# Editing an antibody Fv against holo-[acyl-carrier-protein] synthase

The target was holo-[acyl-carrier-protein] synthase from Aquifex aeolicus: MIGVDIVKNERIKDALERFGDKFLDRIYTKRELEYCYAHCDFLPCLAARWAGKEAVLKAFYTEFKIFLRFKEIEILGNRGRPPTVVINREGVEEILKNYEVIVSLSHERDYSVAVAYIKKKS

The starting Fv, numbered sequentially along each chain, was: VH: QVQLVQSGAEVKKPGSSVKVSCKASGYTFKNYFISWVRQAPGQGLEYLGYIVPIVGLTNYNDKFKGRVTITADKSTSTAYMELSSLRSEDTAVYYCARSSILTSSSLFDVWGQGTMVTVSS VL: DVVMTQSPLSLPVTLGQPASISCRSSQSLLDDDGDSNLYWFQQRPGQSPRRLIYKASNRSSGVPDRFSGSGSGTDFTLKISRVEAEDVGVYYCMQALETPYTFGQGTKLEIK

Predicted complex (target, then binder):
């Protein structure tokens, strides 16, 4: 199953200005924030992870009819390598045993895009 | 009139601790993180760490082996850097500097005046 | 840690003449947006550092247009088109691609 999402980076800035720490706390894990703040591209980094979480959420719901919350979807970045997706949700351990969740992220100055792919393990 | 005003100079003995304050004014404190940088006499600039006050997240340079603690008080718009187990090589001017959490164009855009810390026996 | 190397470390310049300071990083400073995460600071005698250039080539607000930055990846240059007396001080480059942020050794600019 494939999920796709595109996010205008300015929307993340607007949400941060309007909702502050409540926005960050609801959407991002501590590890995601640590990664993004360690690098100078805070806004695109946050926007790319938002798009990734949306893409995973869409794909996971379509395949399994389970609605994940954003904070349950953790997108861990490696510079120059595909990010790692971690699903922190009780009750889906058997799904994660049999299925792989993969994300690819891309962004430019104004937009971030993510593709999520859920495939059955061989 | 965005400003970072630091506490005054300190003279400390080896093995003690120092806590330097950095009071912010003229902007929305929680929208910026505060970094700490030091400069030993005749030396260049060295990064110590930062705090992101809006979430309380910290980052430290591992070189200091956990001797640095950075905190913030949002109610007073003040950041603090504490350096423990002081050594003579910790003698330096300590600076705070701000960066926006919203744009990298603000990275280290405003600096405090510096706080001289002298560690001597 | 990313190592930043400046040259020259001492730069005597005749008033009104151009000056050029080089900075090299031990690894590429390009991010995924294609920006180079290199910053230039000026420290006048007895003062705090002042940011001159962000993201390799962008002048900070209030910085005279005689200052310009250029370069990408690993090799960067700060240029002063016509040195003025007020330009005396030490100039530092810094990488901010990843923590710990690291600075060059500094270049002391003097009027000869």
């Amino acid at each position: 199953m494939i999920g796709v999402d595109i996010v205008k980076n300015e929307r993340i800035k607007d949400a941060l200005e309007r909702f502050g720490d409540k926005f960050l706390d609801r959407i991002y894990t501590k590890r995601e924030l640590e990664y993004c703040y360690a690098h100078c591209d805070f806004l695109p980094c946050l926007a790319a992870r938002w798009a990734g979480k949306e893409a995973v959420l869409k794909a996971f719901y379509t395949e399994f009819k389970i609605f994940l919350r954003f904070k349950e979807i953790e997108i861990l970045g490696n510079r120059g390598r595909p990010p790692t997706v971690v699903i922190n949700r009780e009750g889906v351990e058997e799904i994660l045993k049999n299925y792989e969740v993969i994300v690819s992220l891309s962004h430019e100055r104004d937009y971030s895009v993510a593709v999520a792919y859920i495939k059955k393990k061989s | 009139q965005v400003q970072l005003v630091q506490s005054g100079a300190e003279v400390k003995k080896p093995g003690s601790s120092v806590k330097v304050s950095c009071k912010a004014s003229g902007y929305t404190f929680k929208n910026y993180f505060i970094s700490w940088v030091r400069q030993a006499p005749g030396q260049g600039l060295e990064y110590l760490g930062y705090i992101v006050p809006i979430v309380g997240l910290t980052n430290y340079n591992d070189k200091f082996k956990g001797r640095v603690t950075i905190t913030a008080d949002k109610s007073t718009s003040t950041a603090y850097m504490e350096l423990s187990s002081l050594r003579s090589e910790d003698t330096a001017v300590y600076y705070c500097a701000r960066s926006s959490i919203l744009t990298s164009s603000s990275l280290f855009d405003v600096w405090g005046q510096g706080t001289m810390v002298t560690v001597s026996s | 840690d990313v190592v930043m190397t400046q040259s020259p470390l001492s730069l005597p310049v005749t008033l009104g003449q151009p000056a050029s300071i080089s900075c090299r990083s031990s690894q590429s400073l390009l991010d995924d947006d294609g920006d180079s995460n290199l910053y230039w600071f000026q420290q006048r005698p007895g003062q705090s550092p002042r940011r001159l250039i962000y993201k390799a080539s962008n002048r900070s607000s209030g910085v005279p247009d005689r200052f310009s930055g250029s370069g990408s990846g690993t090799d960067f240059t700060l240029k002063i088109s016509r040195v003025e007396a007020e330009d005396v001080g030490v100039y530092y480059c810094m990488q901010a691609l990843e923590t710990p942020y690291t600075f060059g050794q500094g270049t002391k600019l003097e009027i000869k």

All structures and effects on binding were computed, not measured.

## Heavy I101L/S104E

In CDR-H3, heavy I101 rested against target Y37, and heavy S104 grazed target D41. Editing both was predicted to impair binding greatly. No reliable pose emerged, and the pairing left each edit's share unclear.

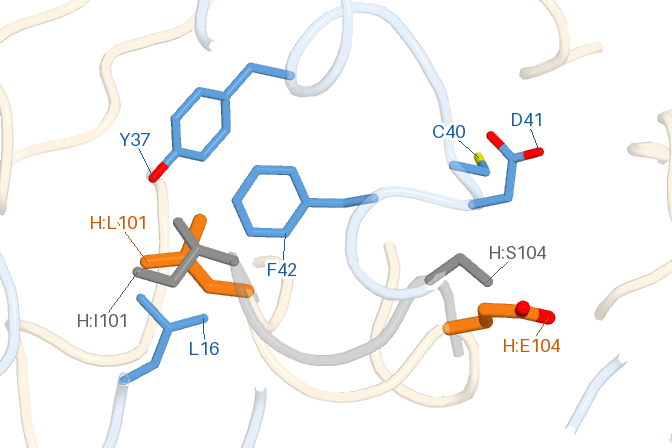
Heavy I101L/S104E near target Y37, D41 and F42, with old side chains gray, new ones orange and target residues blue. Here and below, any dashes link polar atoms that lie close in one sampled model; the text follows the consensus of the predictions, so the two can differ.

## Heavy V55F

Heavy V55, in CDR-H2, touched target L24. With phenylalanine, the modelled interaction became far weaker. The Fv could not be placed confidently, perhaps because the ring was too bulky.

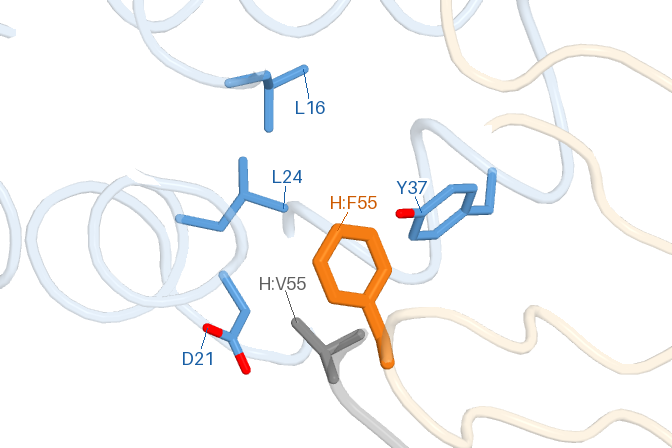
Heavy V55F near target L16, D21, L24 and Y37.

## Heavy I101V

This edit shortened the side chain lying against target Y37. The modelled interaction weakened. Valine met target F42 instead, suggesting that isoleucine's extra carbon helped it reach the tyrosine.

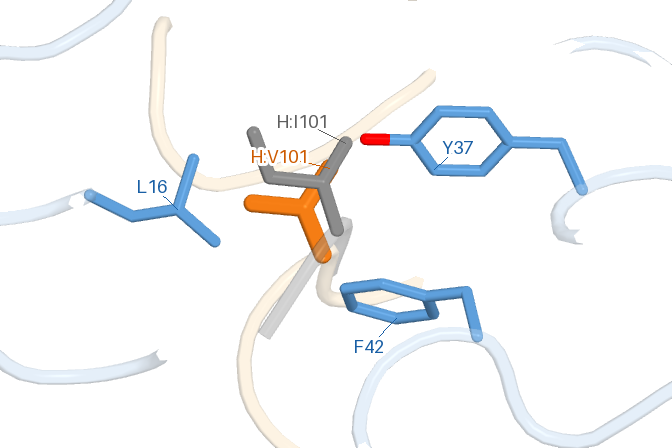
Heavy I101V with target L16, Y37 and F42.

## Heavy I101L/light D33F

Heavy I101 touched target Y37, while light D33, in CDR-L1, hydrogen-bonded to target H107 near the like-charged D41. Replacing both probably impaired predicted binding. Leucine kept its predecessor's contact, and phenylalanine lay against target D41, P44, C45 and H107, bonding to the histidine through its backbone. These richer contacts did not explain the result.

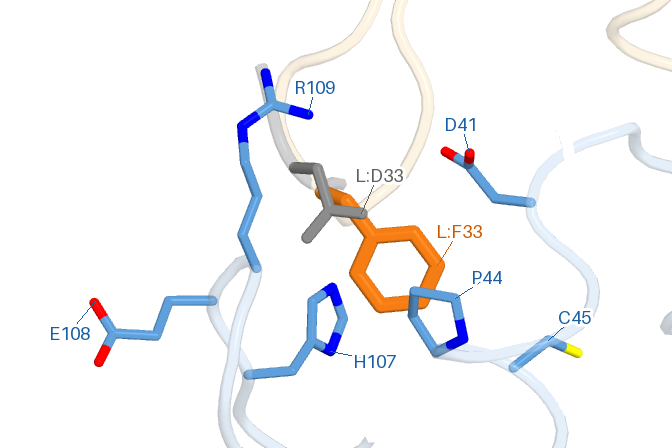
Light D33F with target D41, P44, C45 and H107.

## Heavy T103V

Heavy T103, in CDR-H3, had no lasting contact with the target. Exchanging its hydroxyl for a methyl was predicted to impair binding severely. There was no dependable pose to inspect, but the loop may have needed a polar or small residue here.

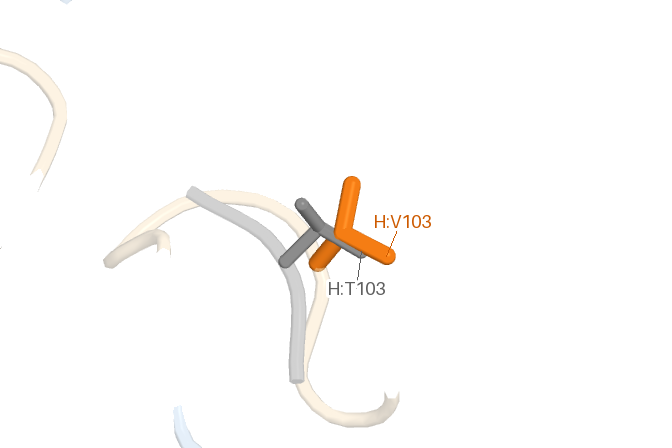
Heavy T103V, with no target residue near enough to draw.

## Heavy I101L/light D35Y

Heavy I101 contacted target Y37, and light D35, in CDR-L1, formed a salt bridge with target R109 close to D41. The double edit left the modelled interaction much weaker and the pose uncertain. Removing the bridging charge may have contributed, although that edit was never tested alone.

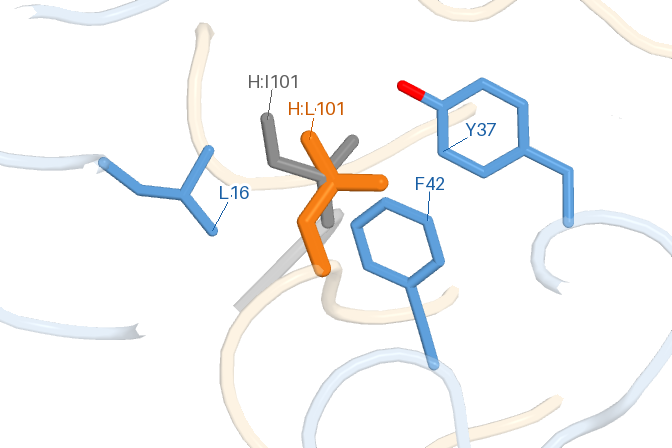
Heavy I101L near target L16, Y37 and F42.

## Heavy L102Y/light N37W

Heavy L102, in CDR-H3, lay against target K13, L16 and E17, whereas light N37, in CDR-L1, had no consistent partner. With both made aromatic, the modelled interaction was probably weaker. Tyrosine touched target K13, L16 and L43, and tryptophan reached target C40 and D41. Heavy Y50 lost its packing against target Y37, so accommodating the rings may have disturbed the fit elsewhere.

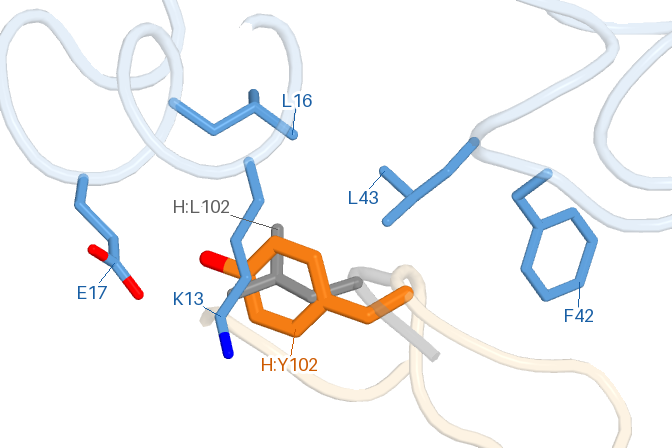
Heavy L102Y with target K13, L16, E17 and L43.

## Heavy F33Y/Y50M

Heavy F33, in CDR-H1, touched target F42. Heavy Y50, in CDR-H2, leaned on target Y37 and hydrogen-bonded to its backbone. Together the edits were predicted to impair binding sharply, and no trustworthy pose remained. Methionine could not donate that hydrogen bond, but the added hydroxyl at heavy 33 could also have been responsible.

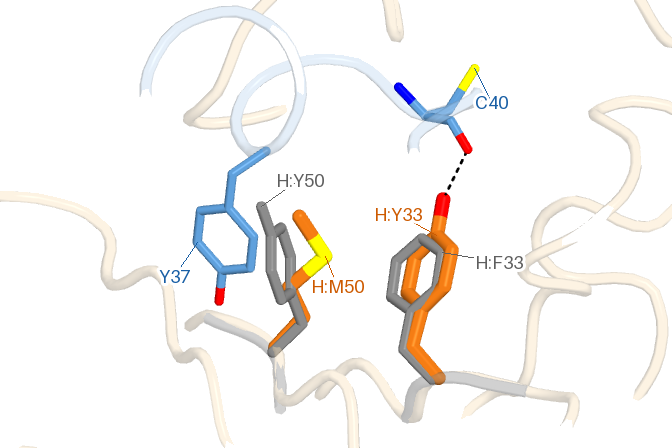
Heavy F33Y/Y50M near target Y37 and C40, with the old binder overlaid on the new pose.

## Heavy S104E

The serine that skimmed target D41 now became glutamate on its own. The modelled interaction weakened greatly. Although the pose was unreliable, repulsion between the two acids was a plausible cause, and this edit could have sufficed to explain the first design's result.

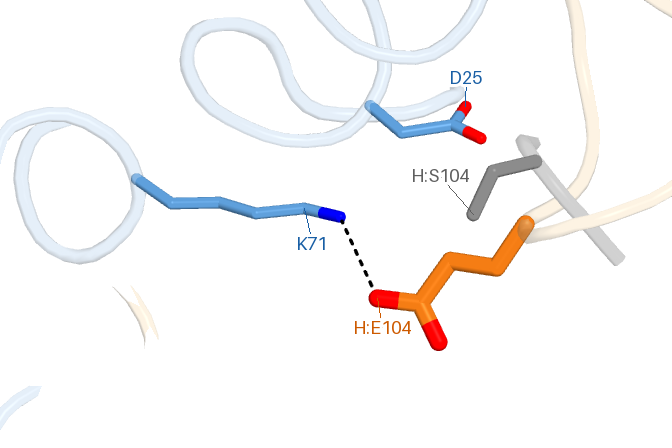
Heavy S104E near target D25 and K71, with the old binder overlaid on the new pose.

## Heavy S104K/light T99V

Heavy S104 brushed target D41, and light T99, in CDR-L3, touched target A38 and shared a backbone hydrogen bond with it. The pair of edits was predicted to improve binding, and both entered the working design.

Lysine lay against target F42 and bonded through its backbone to target D41, while valine stayed on target A38. Heavy I101 also gained a backbone hydrogen bond to target Y37. Lysine's long, positively charged side chain plausibly suited an aromatic ring beside an acid, but this design alone could not assign the credit.

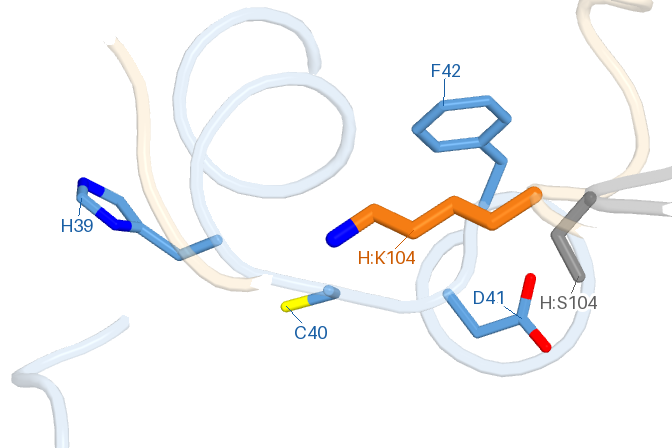
Heavy S104K with target H39, C40, D41 and F42.

## Heavy I101L

In the working design, heavy I101 touched target L16 and Y37, with a backbone bond to the latter. Leucine alone weakened the modelled interaction. The pose shifted, leaving leucine against target F42 and backbone-bonded to target L43. Together with the valine result, this suggested that both length and branching mattered.

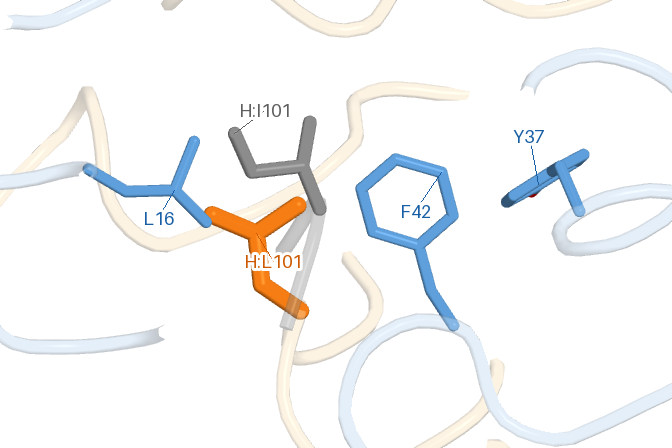
Heavy I101L with target L16, Y37 and F42.

## Heavy K104S

This edit reverted the lysine that contacted target D41 and F42, leaving light V99 in place. Predicted binding was badly impaired. Serine hydrogen-bonded to target D41 but lacked the packing on F42, and heavy I101 lost its backbone bond to target Y37. The reversal pointed to lysine as the source of the earlier gain.

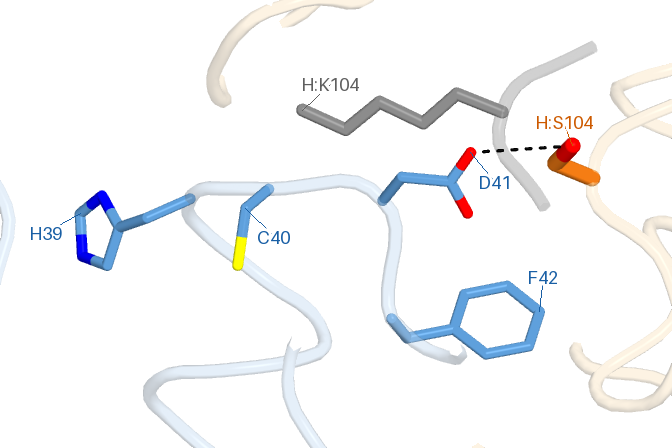
Heavy K104S with target H39, C40, D41 and F42.

## Heavy V55L

Heavy V55 now touched target L24 and L33. Lengthening it to leucine probably weakened the modelled interaction. Leucine kept both contacts and added target Y37, but heavy I54 left target L24 and heavy K74 lost a salt bridge with target D21. As with phenylalanine, extra bulk may have been hard to accommodate.

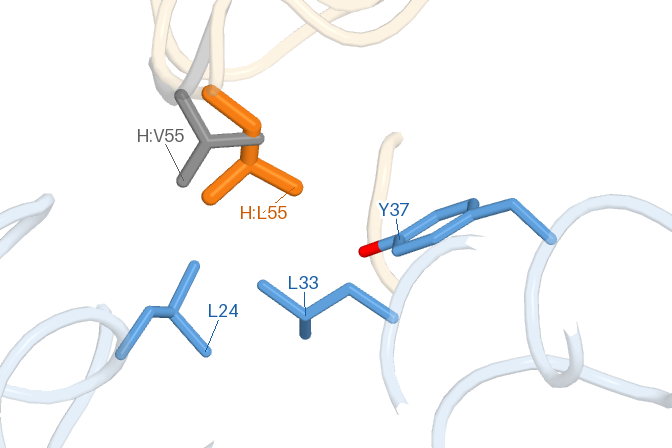
Heavy V55L with target L24, L33 and Y37.

## Heavy T103A/light E98D

Heavy T103 only grazed target D41 and F42, while light E98, in CDR-L3, formed a salt bridge with target R79. Shortening both was predicted to impair binding. Alanine remained peripheral, and aspartate kept the bridge while adding a hydrogen bond to target H39. The cost may have arisen in CDR-H2, which lost packing against target L24 and L33.

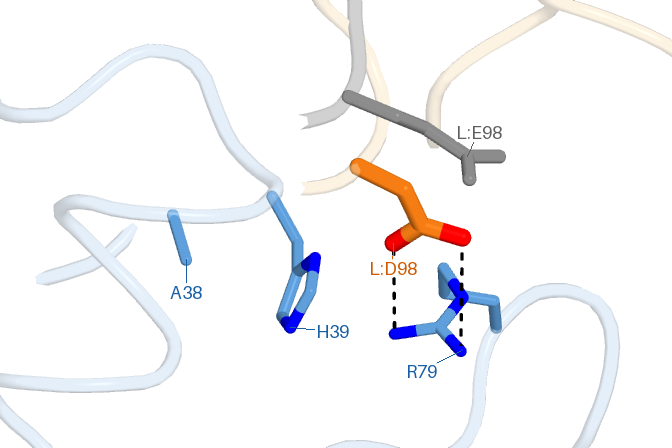
Light E98D with target A38, H39 and R79.

## Light E98G

Glycine removed the side chain that paired with target R79. A far weaker modelled interaction followed, without a settled pose. Lost charge, added loop flexibility or both could have accounted for it.

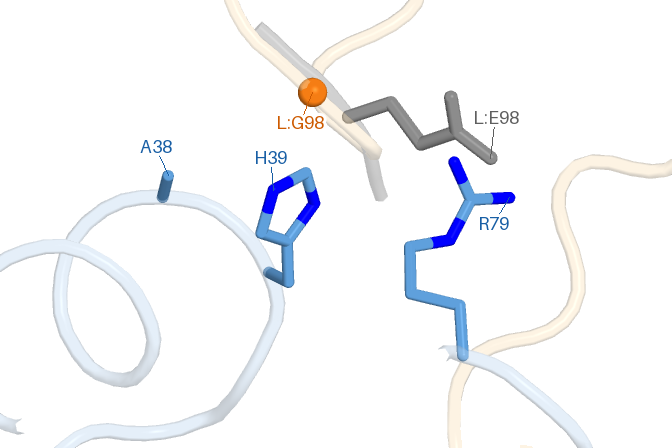
Light E98G near target A38, H39 and R79.

## Heavy F33V

Valine replaced the ring that touched target F42. The edit was predicted to impair binding greatly. Valine made no persistent target contact, apparently being too short to span the gap.

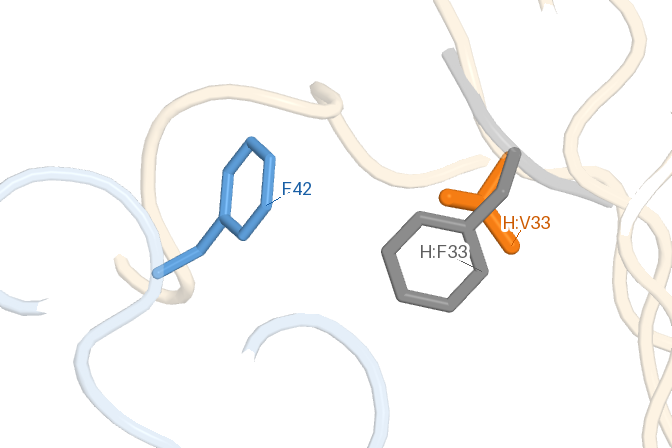
Heavy F33V near target F42.

## Heavy F33M

The same phenylalanine against target F42 next became methionine. The modelled interaction grew much stronger, and the edit joined the working design. Methionine touched both target Y37 and F42, probably because its long, flexible side chain could fit against the rings in a way that neither phenylalanine nor valine could.

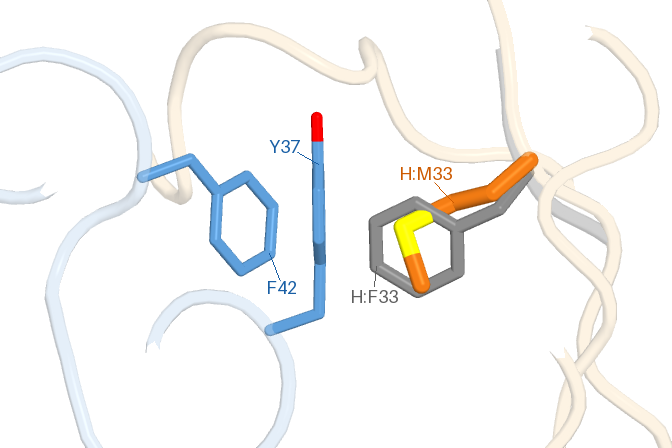
Heavy F33M with target Y37 and F42.

## Heavy T103H

Histidine replaced the threonine at the fringe of target D41 and F42. It was predicted to improve binding slightly and was carried forward. Histidine made only glancing contact with target E10, F42 and L43, while heavy K104 gained packing on target C40 and lost its backbone bond to target D41. These changes offered no clear explanation.

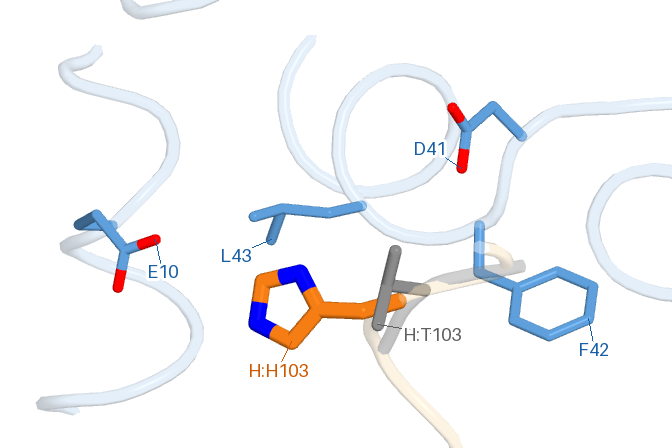
Heavy T103H with target E10, D41, F42 and L43.

## Heavy L57I

Heavy L57, in CDR-H2, lay along target helix residues K30, L33, E34 and Y37. Isoleucine left predicted binding essentially unchanged, so the working design kept leucine. The new side chain touched the same residues, suggesting that this surface tolerated either branching pattern.

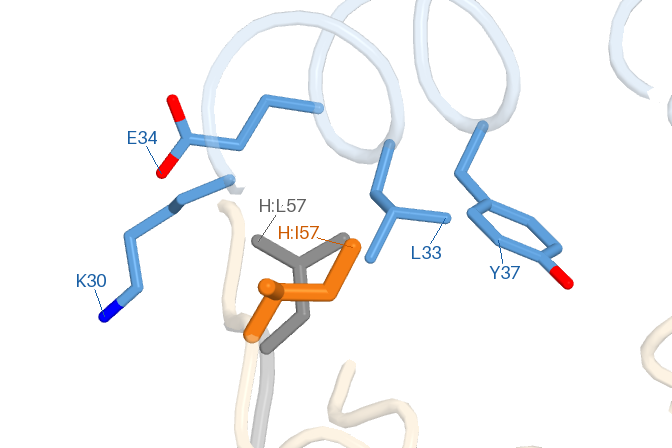
Heavy L57I with target K30, L33, E34 and Y37.

## Heavy F33M/T103H/S104K with light T99V

The best design overall carried these four edits, with a confidently modelled interface and far stronger predicted binding than the starting Fv: VH: QVQLVQSGAEVKKPGSSVKVSCKASGYTFKNYMISWVRQAPGQGLEYLGYIVPIVGLTNYNDKFKGRVTITADKSTSTAYMELSSLRSEDTAVYYCARSSILHKSSLFDVWGQGTMVTVSS VL: DVVMTQSPLSLPVTLGQPASISCRSSQSLLDDDGDSNLYWFQQRPGQSPRRLIYKASNRSSGVPDRFSGSGSGTDFTLKISRVEAEDVGVYYCMQALEVPYTFGQGTKLEIK

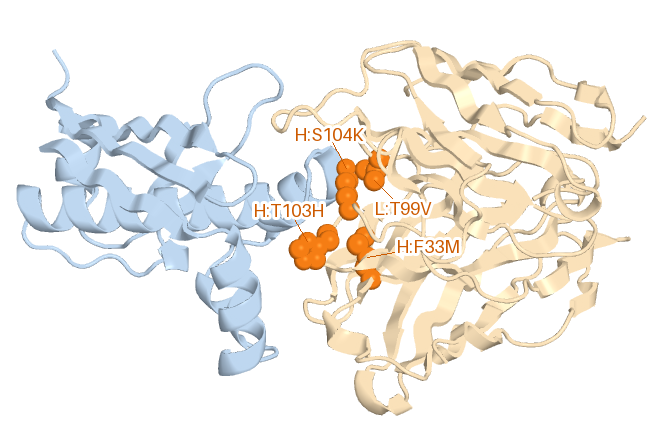
The whole final complex, with the target pale blue, the binder pale orange and side chains differing from the start as orange spheres.

The predictions favored a hydrophobic core around target Y37 and F42. Flexible methionine at heavy 33 reached both rings, while heavy Y50, V52 and I101 gathered around the tyrosine, with isoleucine preferred to valine or leucine at heavy 101. The target's helices were best served by compact valine at heavy 55, leucine or isoleucine at heavy 57 and, less certainly, leucine at heavy 102.

Around that core, the predictions favored complementary charges, most clearly lysine at heavy 104 beside target D41 and an acid at light 98 facing target R79. The final model also paired light K55 with target D41, light D35 with target R109, and heavy K30 and K74 with target D21. At heavy 103, histidine had a slight edge over threonine.

They argued against glutamate or serine at heavy 104, valine at heavy 33 or 103, phenylalanine at heavy 55 and glycine at light 98. Extra local contacts were a poor guide on their own, since several designs gained them while giving up packing elsewhere.